Sequence changes in a minibinder against a Pseudomonas DUF4279 domain-containing protein

Target, the DUF4279 domain-containing protein: MNPYSFTVSLRLSGARFNPDSASTQLGMVPKWKHVSGEKRIAPSGRELSGFYETNACSYLLCQKRVGSLSEFISEQVSMLEEKSVSFRQLAESGGKAEFFVGLYVSGNSGEVIRYNLLERLGALGIDLSLDIYG

Starting minibinder: MALRRRPTLTLRLRTPADIRIRVQGDLIFIDVPPASDSAWVKVFRAPRGRVRATYRAGRLRVRVR

Predicted complex (target, then binder):
């Protein structure tokens, strides 16, 4: 069985969400952030048309990690459950939270996301998105 | 012009279910055990393709990007 690798980011967004306050509450440094009214900038640094209409930030949790994706997500959820008030406040302000996963496979592989983990994500208000490269 | 197929599946899960991802050869399979009497998703052989699965509050959406 060939290994697979994964990259996981936590992305937060919302019209009234404050990226700096959220970063402090979570004890995390964002890889990127933007606030409403800033000029839109592509990841390459190229200016895009228009301005951001919402606030957002993203935290890189791991890059090209080998091992169990579900165990890694479970570990992150365990730490974030200690900050559940921050996610409740985000949801109450109309904000969104999402684990964004890049899953890189090159051969036969398997992964199971158990319902218990999905339930914990739901309790925190964190969506799960997986891009599977195969 | 080369048209890229973009099949889409959206499932509303009425009962607790796991999400299982399997890669075998050129194929990616996404299914929802243990609700084994539920719908299966056979997701796509794609040479260098990309499959996106999004789960939110009991809704699973699968598409090729």
């Amino acid at each position: 069985m060939n290994p697979y690798s994964f990259t996981v980011s936590l992305r937060l967004s919302g019209a009234r969400f404050n990226p700096d306050s959220a970063s402090t509450q979570l004890g995390m440094v964002p890889k990127w952030k933007h606030v409403s009214g800033e000029k839109r900038i592509a990841p390459s640094g190229r200016e895009l048309s228009g301005f951001y209409e919402t606030n957002a930030c993203s935290y890189l949790l791991c890059q090209k990690r080998v091992g169990s994706l579900s165990e890694f997500i479970s570990e992150q959820v365990s730490m974030l459950e200690e900050k559940s008030v921050s996610f409740r406040q985000l949801a109450e302000s109309g904000g969104k939270a999402e684990f964004f996963v890049g899953l890189y496979v090159s051969g036969n592989s398997g992964e199971v996301i158990r319902y218990n983990l999905l339930e914990r994500l739901g309790a925190l208000g964190i969506d799960l998105s997986l891009d599977i490269y195969g | 012009m080369a048209l890229r197929r973009r099949p889409t599946l959206t499932l509303r899960l009425r009962t607790p279910a796991d999400i299982r991802i399997r890669v075998q050869g050129d194929l990616i399979f996404i299914d929802v055990p243990p609700a084994s009497d539920s719908a299966w998703v056979k997701v796509f052989r794609a040479p260098r393709g990309r499959v996106r699965a999004t789960y939110r509050a009991g809704r699973l959406r699968v598409r090729v990007r």

All structures and outcomes below were computed, and none has been tested experimentally.

The A2Y variant was predicted to bind on par with the starting design. Binder position 2 lay in the N-terminal loop, where neither alanine nor the larger aromatic ring made lasting contact with the target. The starting design remained the current lead.

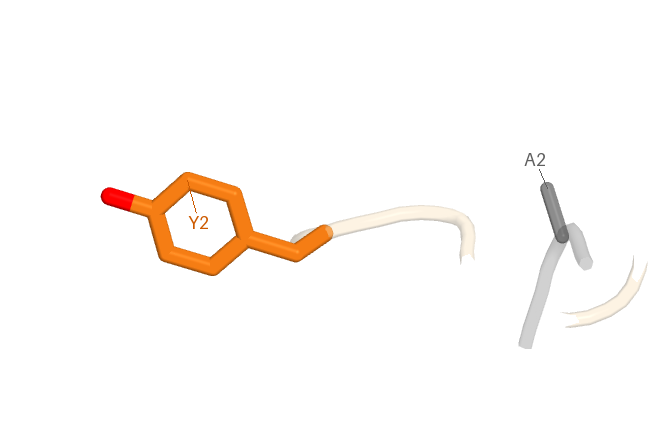
A2Y, with the old binder overlaid on the new pose and no target residue near enough to draw (close-ups show old side chains in gray, new ones in orange and target residues in blue). In every panel, a dashed line is a polar contact in that particular model; some don't hold up in repeat predictions, and the text doesn't count them.

For predicted binding, Y55F was detrimental, and it was dropped. Y55, on the binder's fifth strand, had packed against target L118 and formed a backbone hydrogen bond with target L128. Phenylalanine kept the L118 contact and reached target E119, but the backbone bond disappeared, as did the packing of binder I21 on target I132. Removing the hydroxyl may have shifted the ring and loosened the strand pairing.

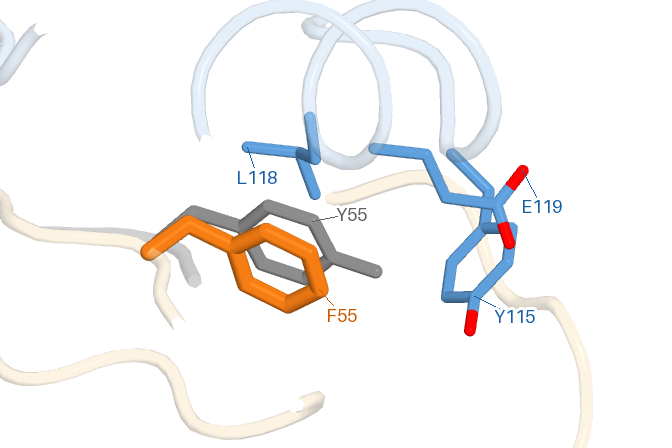
Y55F with target Y115, L118 and E119, the old binder overlaid on the new pose.

The modelled consequence of G25N/T54A was preserved binding, and the current lead stood. Binder loop position 25 kept its backbone hydrogen bond to target N108, while position 54, on the fifth strand, only grazed target L128 and S129 as either residue. Binder R52 gained a salt bridge to target E98 and a hydrogen bond to target S129, without evident benefit.

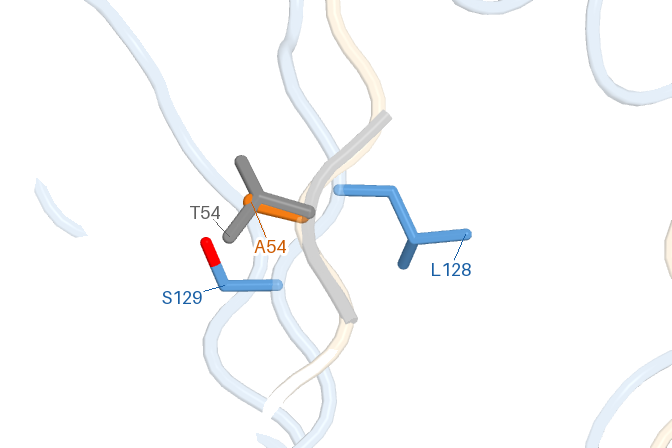
T54A beside target L128 and S129.

The predicted effect of I28L/A53Q on binding was strongly negative, and the pair was discarded. I28, on the binder's third strand, had packed against target I132, and A53, on the fifth, had paired through its backbone with target L130. The variant could not be placed reliably, so its contacts were unknown. Glutamine may have been too long and polar for this hydrophobic site, or leucine the wrong shape, but neither was tested alone.

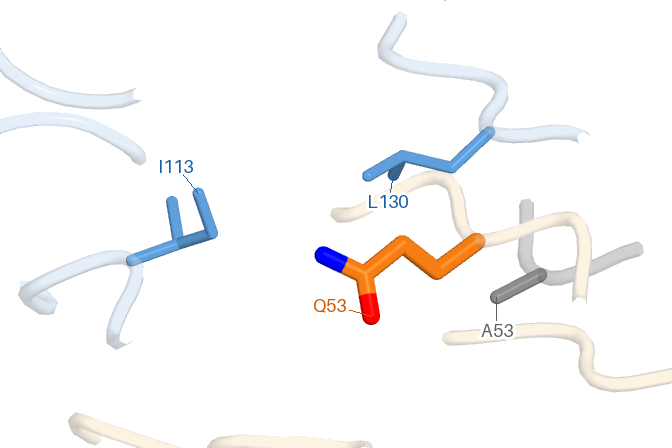
A53Q with target I113 and L130, the variant overlaid on the earlier design's pose.

D18F/Y55F greatly weakened predicted affinity and was also set aside. D18, on the binder's second strand, had packed against target V112 and R114, formed a salt bridge with R114 and hydrogen-bonded to the backbone of target Y115. No trustworthy binding arrangement emerged for the variant. Because Y55F alone had cost less, D18F probably added to the damage, as phenylalanine can supply neither the charge nor the hydrogen-bond acceptor.

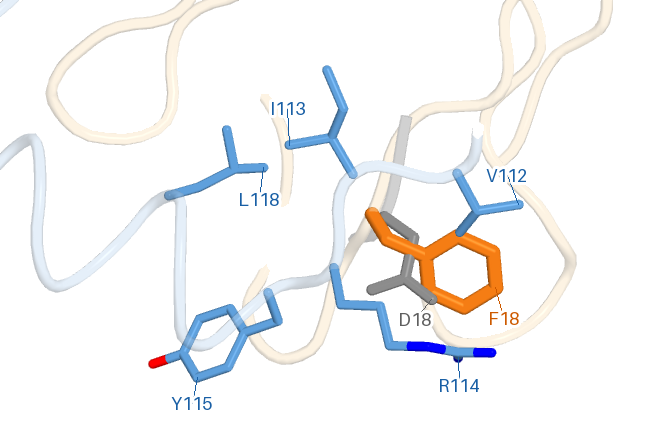
D18F among target V112, I113, R114, Y115 and L118.

The V23A/K42P variant was expected to bind more strongly and became the current lead. On the binder's second strand, alanine retained valine's packing against target V105 and its backbone bond with target S109. Position 42, on the fourth strand, had no persistent target contact before or after. Elsewhere, binder R48 gained a hydrogen bond to the backbone of target G107, and binder T54 packed against target S129. The binder may have settled more closely, though neither change could be credited separately.

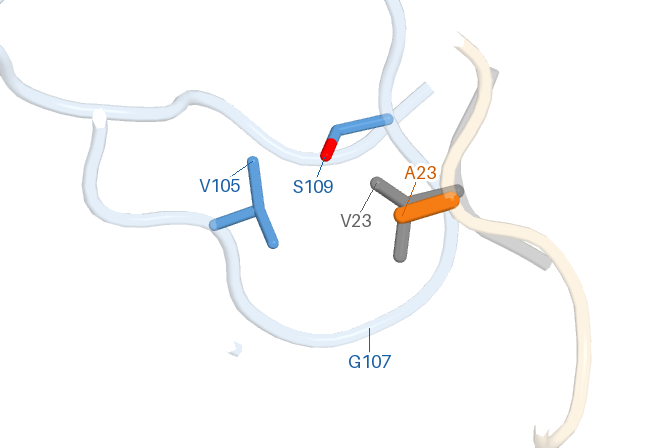
V23A near target V105, G107 and S109.

In terms of modelled binding, T8P was beneficial, and it joined the current lead. Neither residue at this binder loop position engaged the target, but binder I21 gained packing against target L130. Proline restricts backbone motion, so it may have helped indirectly by steadying the binder.

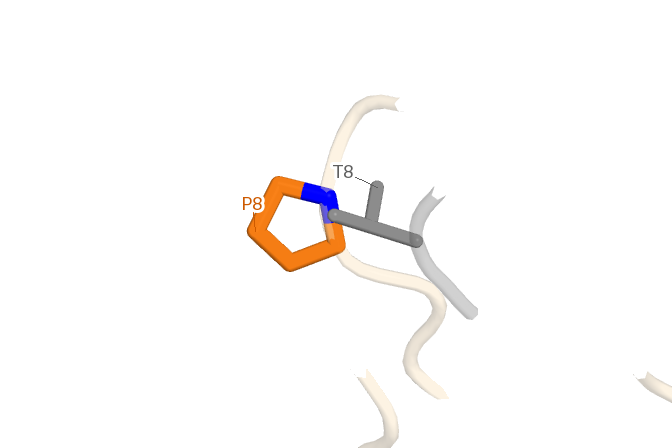
T8P, with no target residue close enough to draw.

The computed consequence of P33L was strengthened binding, and it too was carried forward. Position 33, on the binder's third strand, made no sustained target contact as either residue. Binder R50 gained a salt bridge with target D131 and binder R52 packed against target F100, while binder T15 lost its packing on target Y115. Leucine restores the backbone NH that proline lacks and may have suited the strand better.

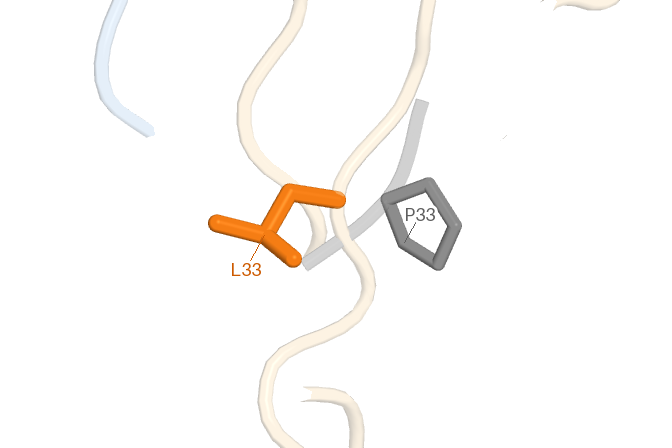
P33L, with no target residue in drawing range.

The effect of P7G/A57D on predicted binding was neutral, and neither change was kept. Both binder loop positions had been clear of the target, and only the new aspartate brushed it, at G122. The salt bridge from binder R50 to target D131 and the packing of binder R52 on target F100 both vanished, suggesting that neither explained the earlier gain from P33L.

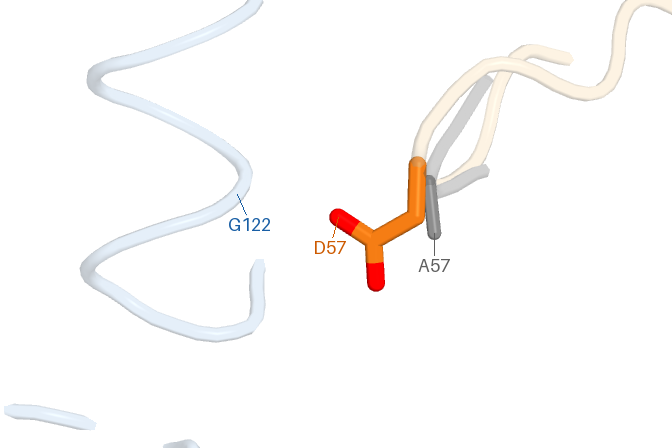
A57D next to target G122.

Q24E left predicted affinity about as it was and was not adopted. Glutamine and glutamate on the binder's second strand each made only glancing contact with target N108, so the added charge apparently found no partner.

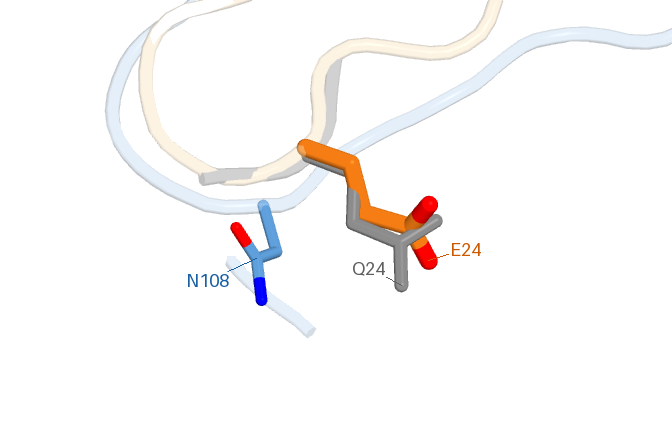
Q24E next to target N108.

The W40F variant was predicted to bind about as well as the current lead, which was retained. Both rings at this binder loop position packed against target V112, so the smaller one seemed sufficient. Binder I21 gained packing on target I113, while binder R52 lost contact with target F100.

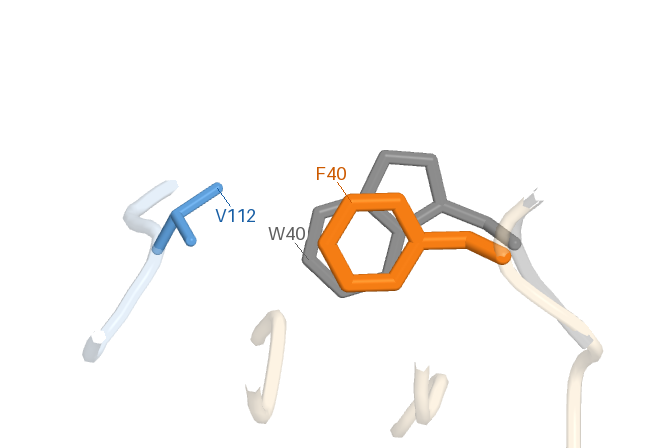
W40F against target V112.

As far as computed binding went, D37E was neutral, and it was left out. Lengthening this acidic side chain in a binder loop preserved its charge, and neither form made regular contact with the target.

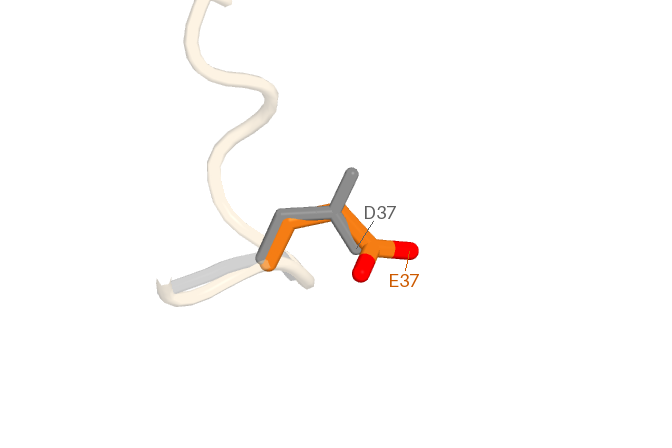
D37E, with no target residue near enough to show.

The expected consequence of T10N/W40F was preserved binding, so the current lead stayed. Position 10, on the binder's first strand, did not engage the target as either polar residue. As with W40F alone, binder F40 packed against target V112 and binder I21 reached target I113.

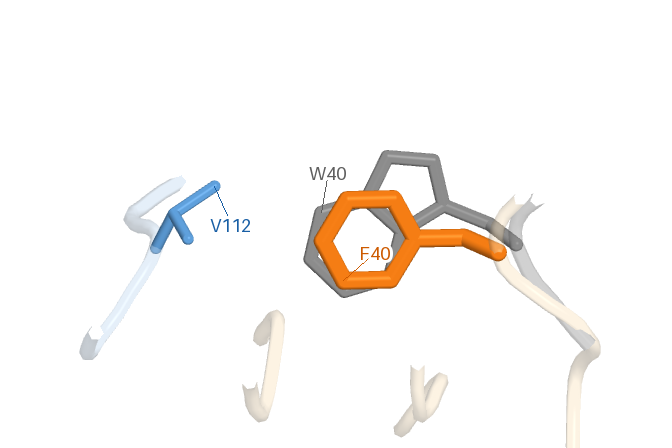
W40F, from T10N/W40F, against target V112.

The modelled effect of G25P on binding was neutral, and it was not retained. Proline replaced the binder loop's backbone hydrogen bond to target N108 with packing against the same residue. Binder R48 gained a hydrogen bond to the backbone of target V105, and binder R52 lost its packing on target F100. With G25N/T54A, this suggested a tolerant position.

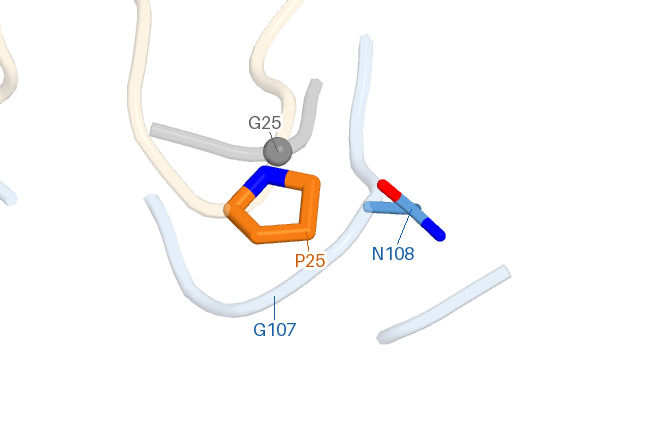
G25P beside target G107 and N108.

A57D alone left computed affinity essentially unchanged and was not taken up. Where the binder's alanine had made no stable contact, aspartate again just brushed target G122, which has no side chain to pair with a charge. Binder R52 again lost contact with target F100.

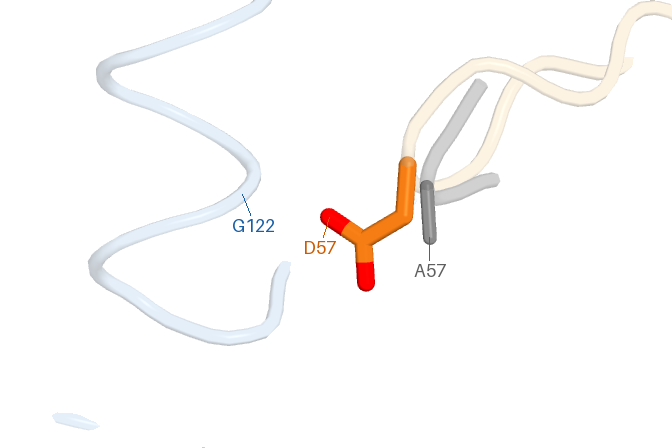
A57D, made alone, near target G122.

The R6T variant was expected to bind on par with the current lead, which was kept. Neither residue in the binder's N-terminal loop held on to the target, so the positive charge seemed dispensable. The packing of binder R52 on target F100 was lost, for no evident reason.

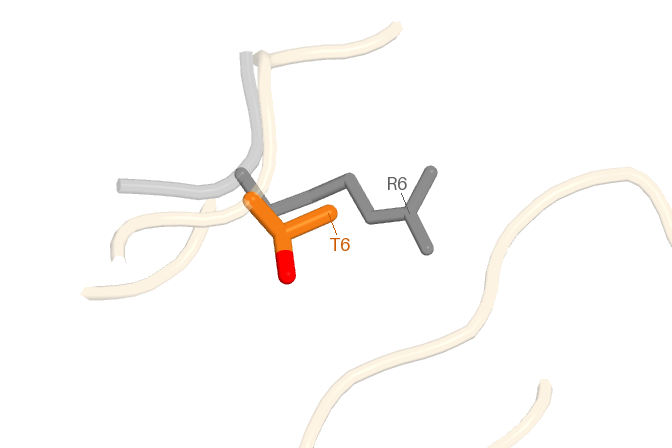
R6T, with no target residue close enough to show.

The best design overall carried T8P/V23A/P33L/K42P. It had a confidently modelled interface and was predicted to bind far better than the starting design, although only position 23 among these touched the target.

Final minibinder: MALRRRPPLTLRLRTPADIRIRAQGDLIFIDVLPASDSAWVPVFRAPRGRVRATYRAGRLRVRVR

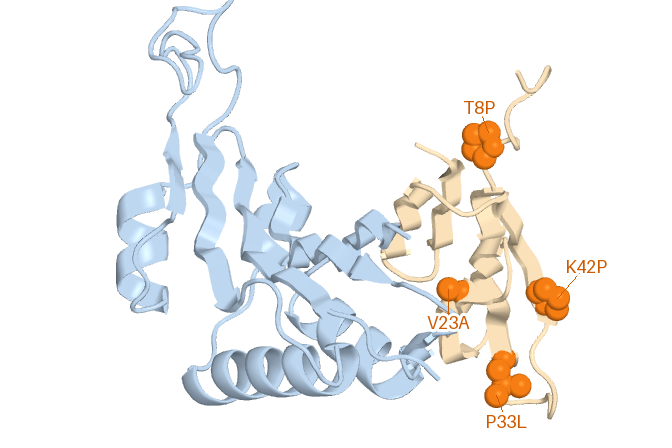
The final complex, with the target in pale blue, the binder in pale orange and side chains differing from the start as orange spheres.

The predictions favored a binder that paired its backbone with two target strands. Binder I19, I21 and A23 bonded to target I113, E111 and S109, while binder V51, A53 and Y55 bonded to target I132, L130 and L128. Hydrophobic side chains accompanied this pairing, with binder I19 and Y55 on target L118, and binder I21 and V51 on target I132. Alanine sufficed at binder position 23 against target V105, and either tryptophan or phenylalanine at 40 against target V112. Charges were complementary, with binder D18 meeting target R114, binder R50, R52 and R65 meeting target D131, and binder R56 meeting target D127, though these arginines were never varied.

The predictions favored keeping tyrosine at binder position 55 and, on evidence from paired changes only, aspartate at 18, isoleucine at 28 and a small residue at 53. They argued against Y55F, especially with D18F, and against I28L/A53Q. Most peripheral changes made little difference, but proline at 8 and leucine at 33 were favored, possibly because they supported the binder's shape.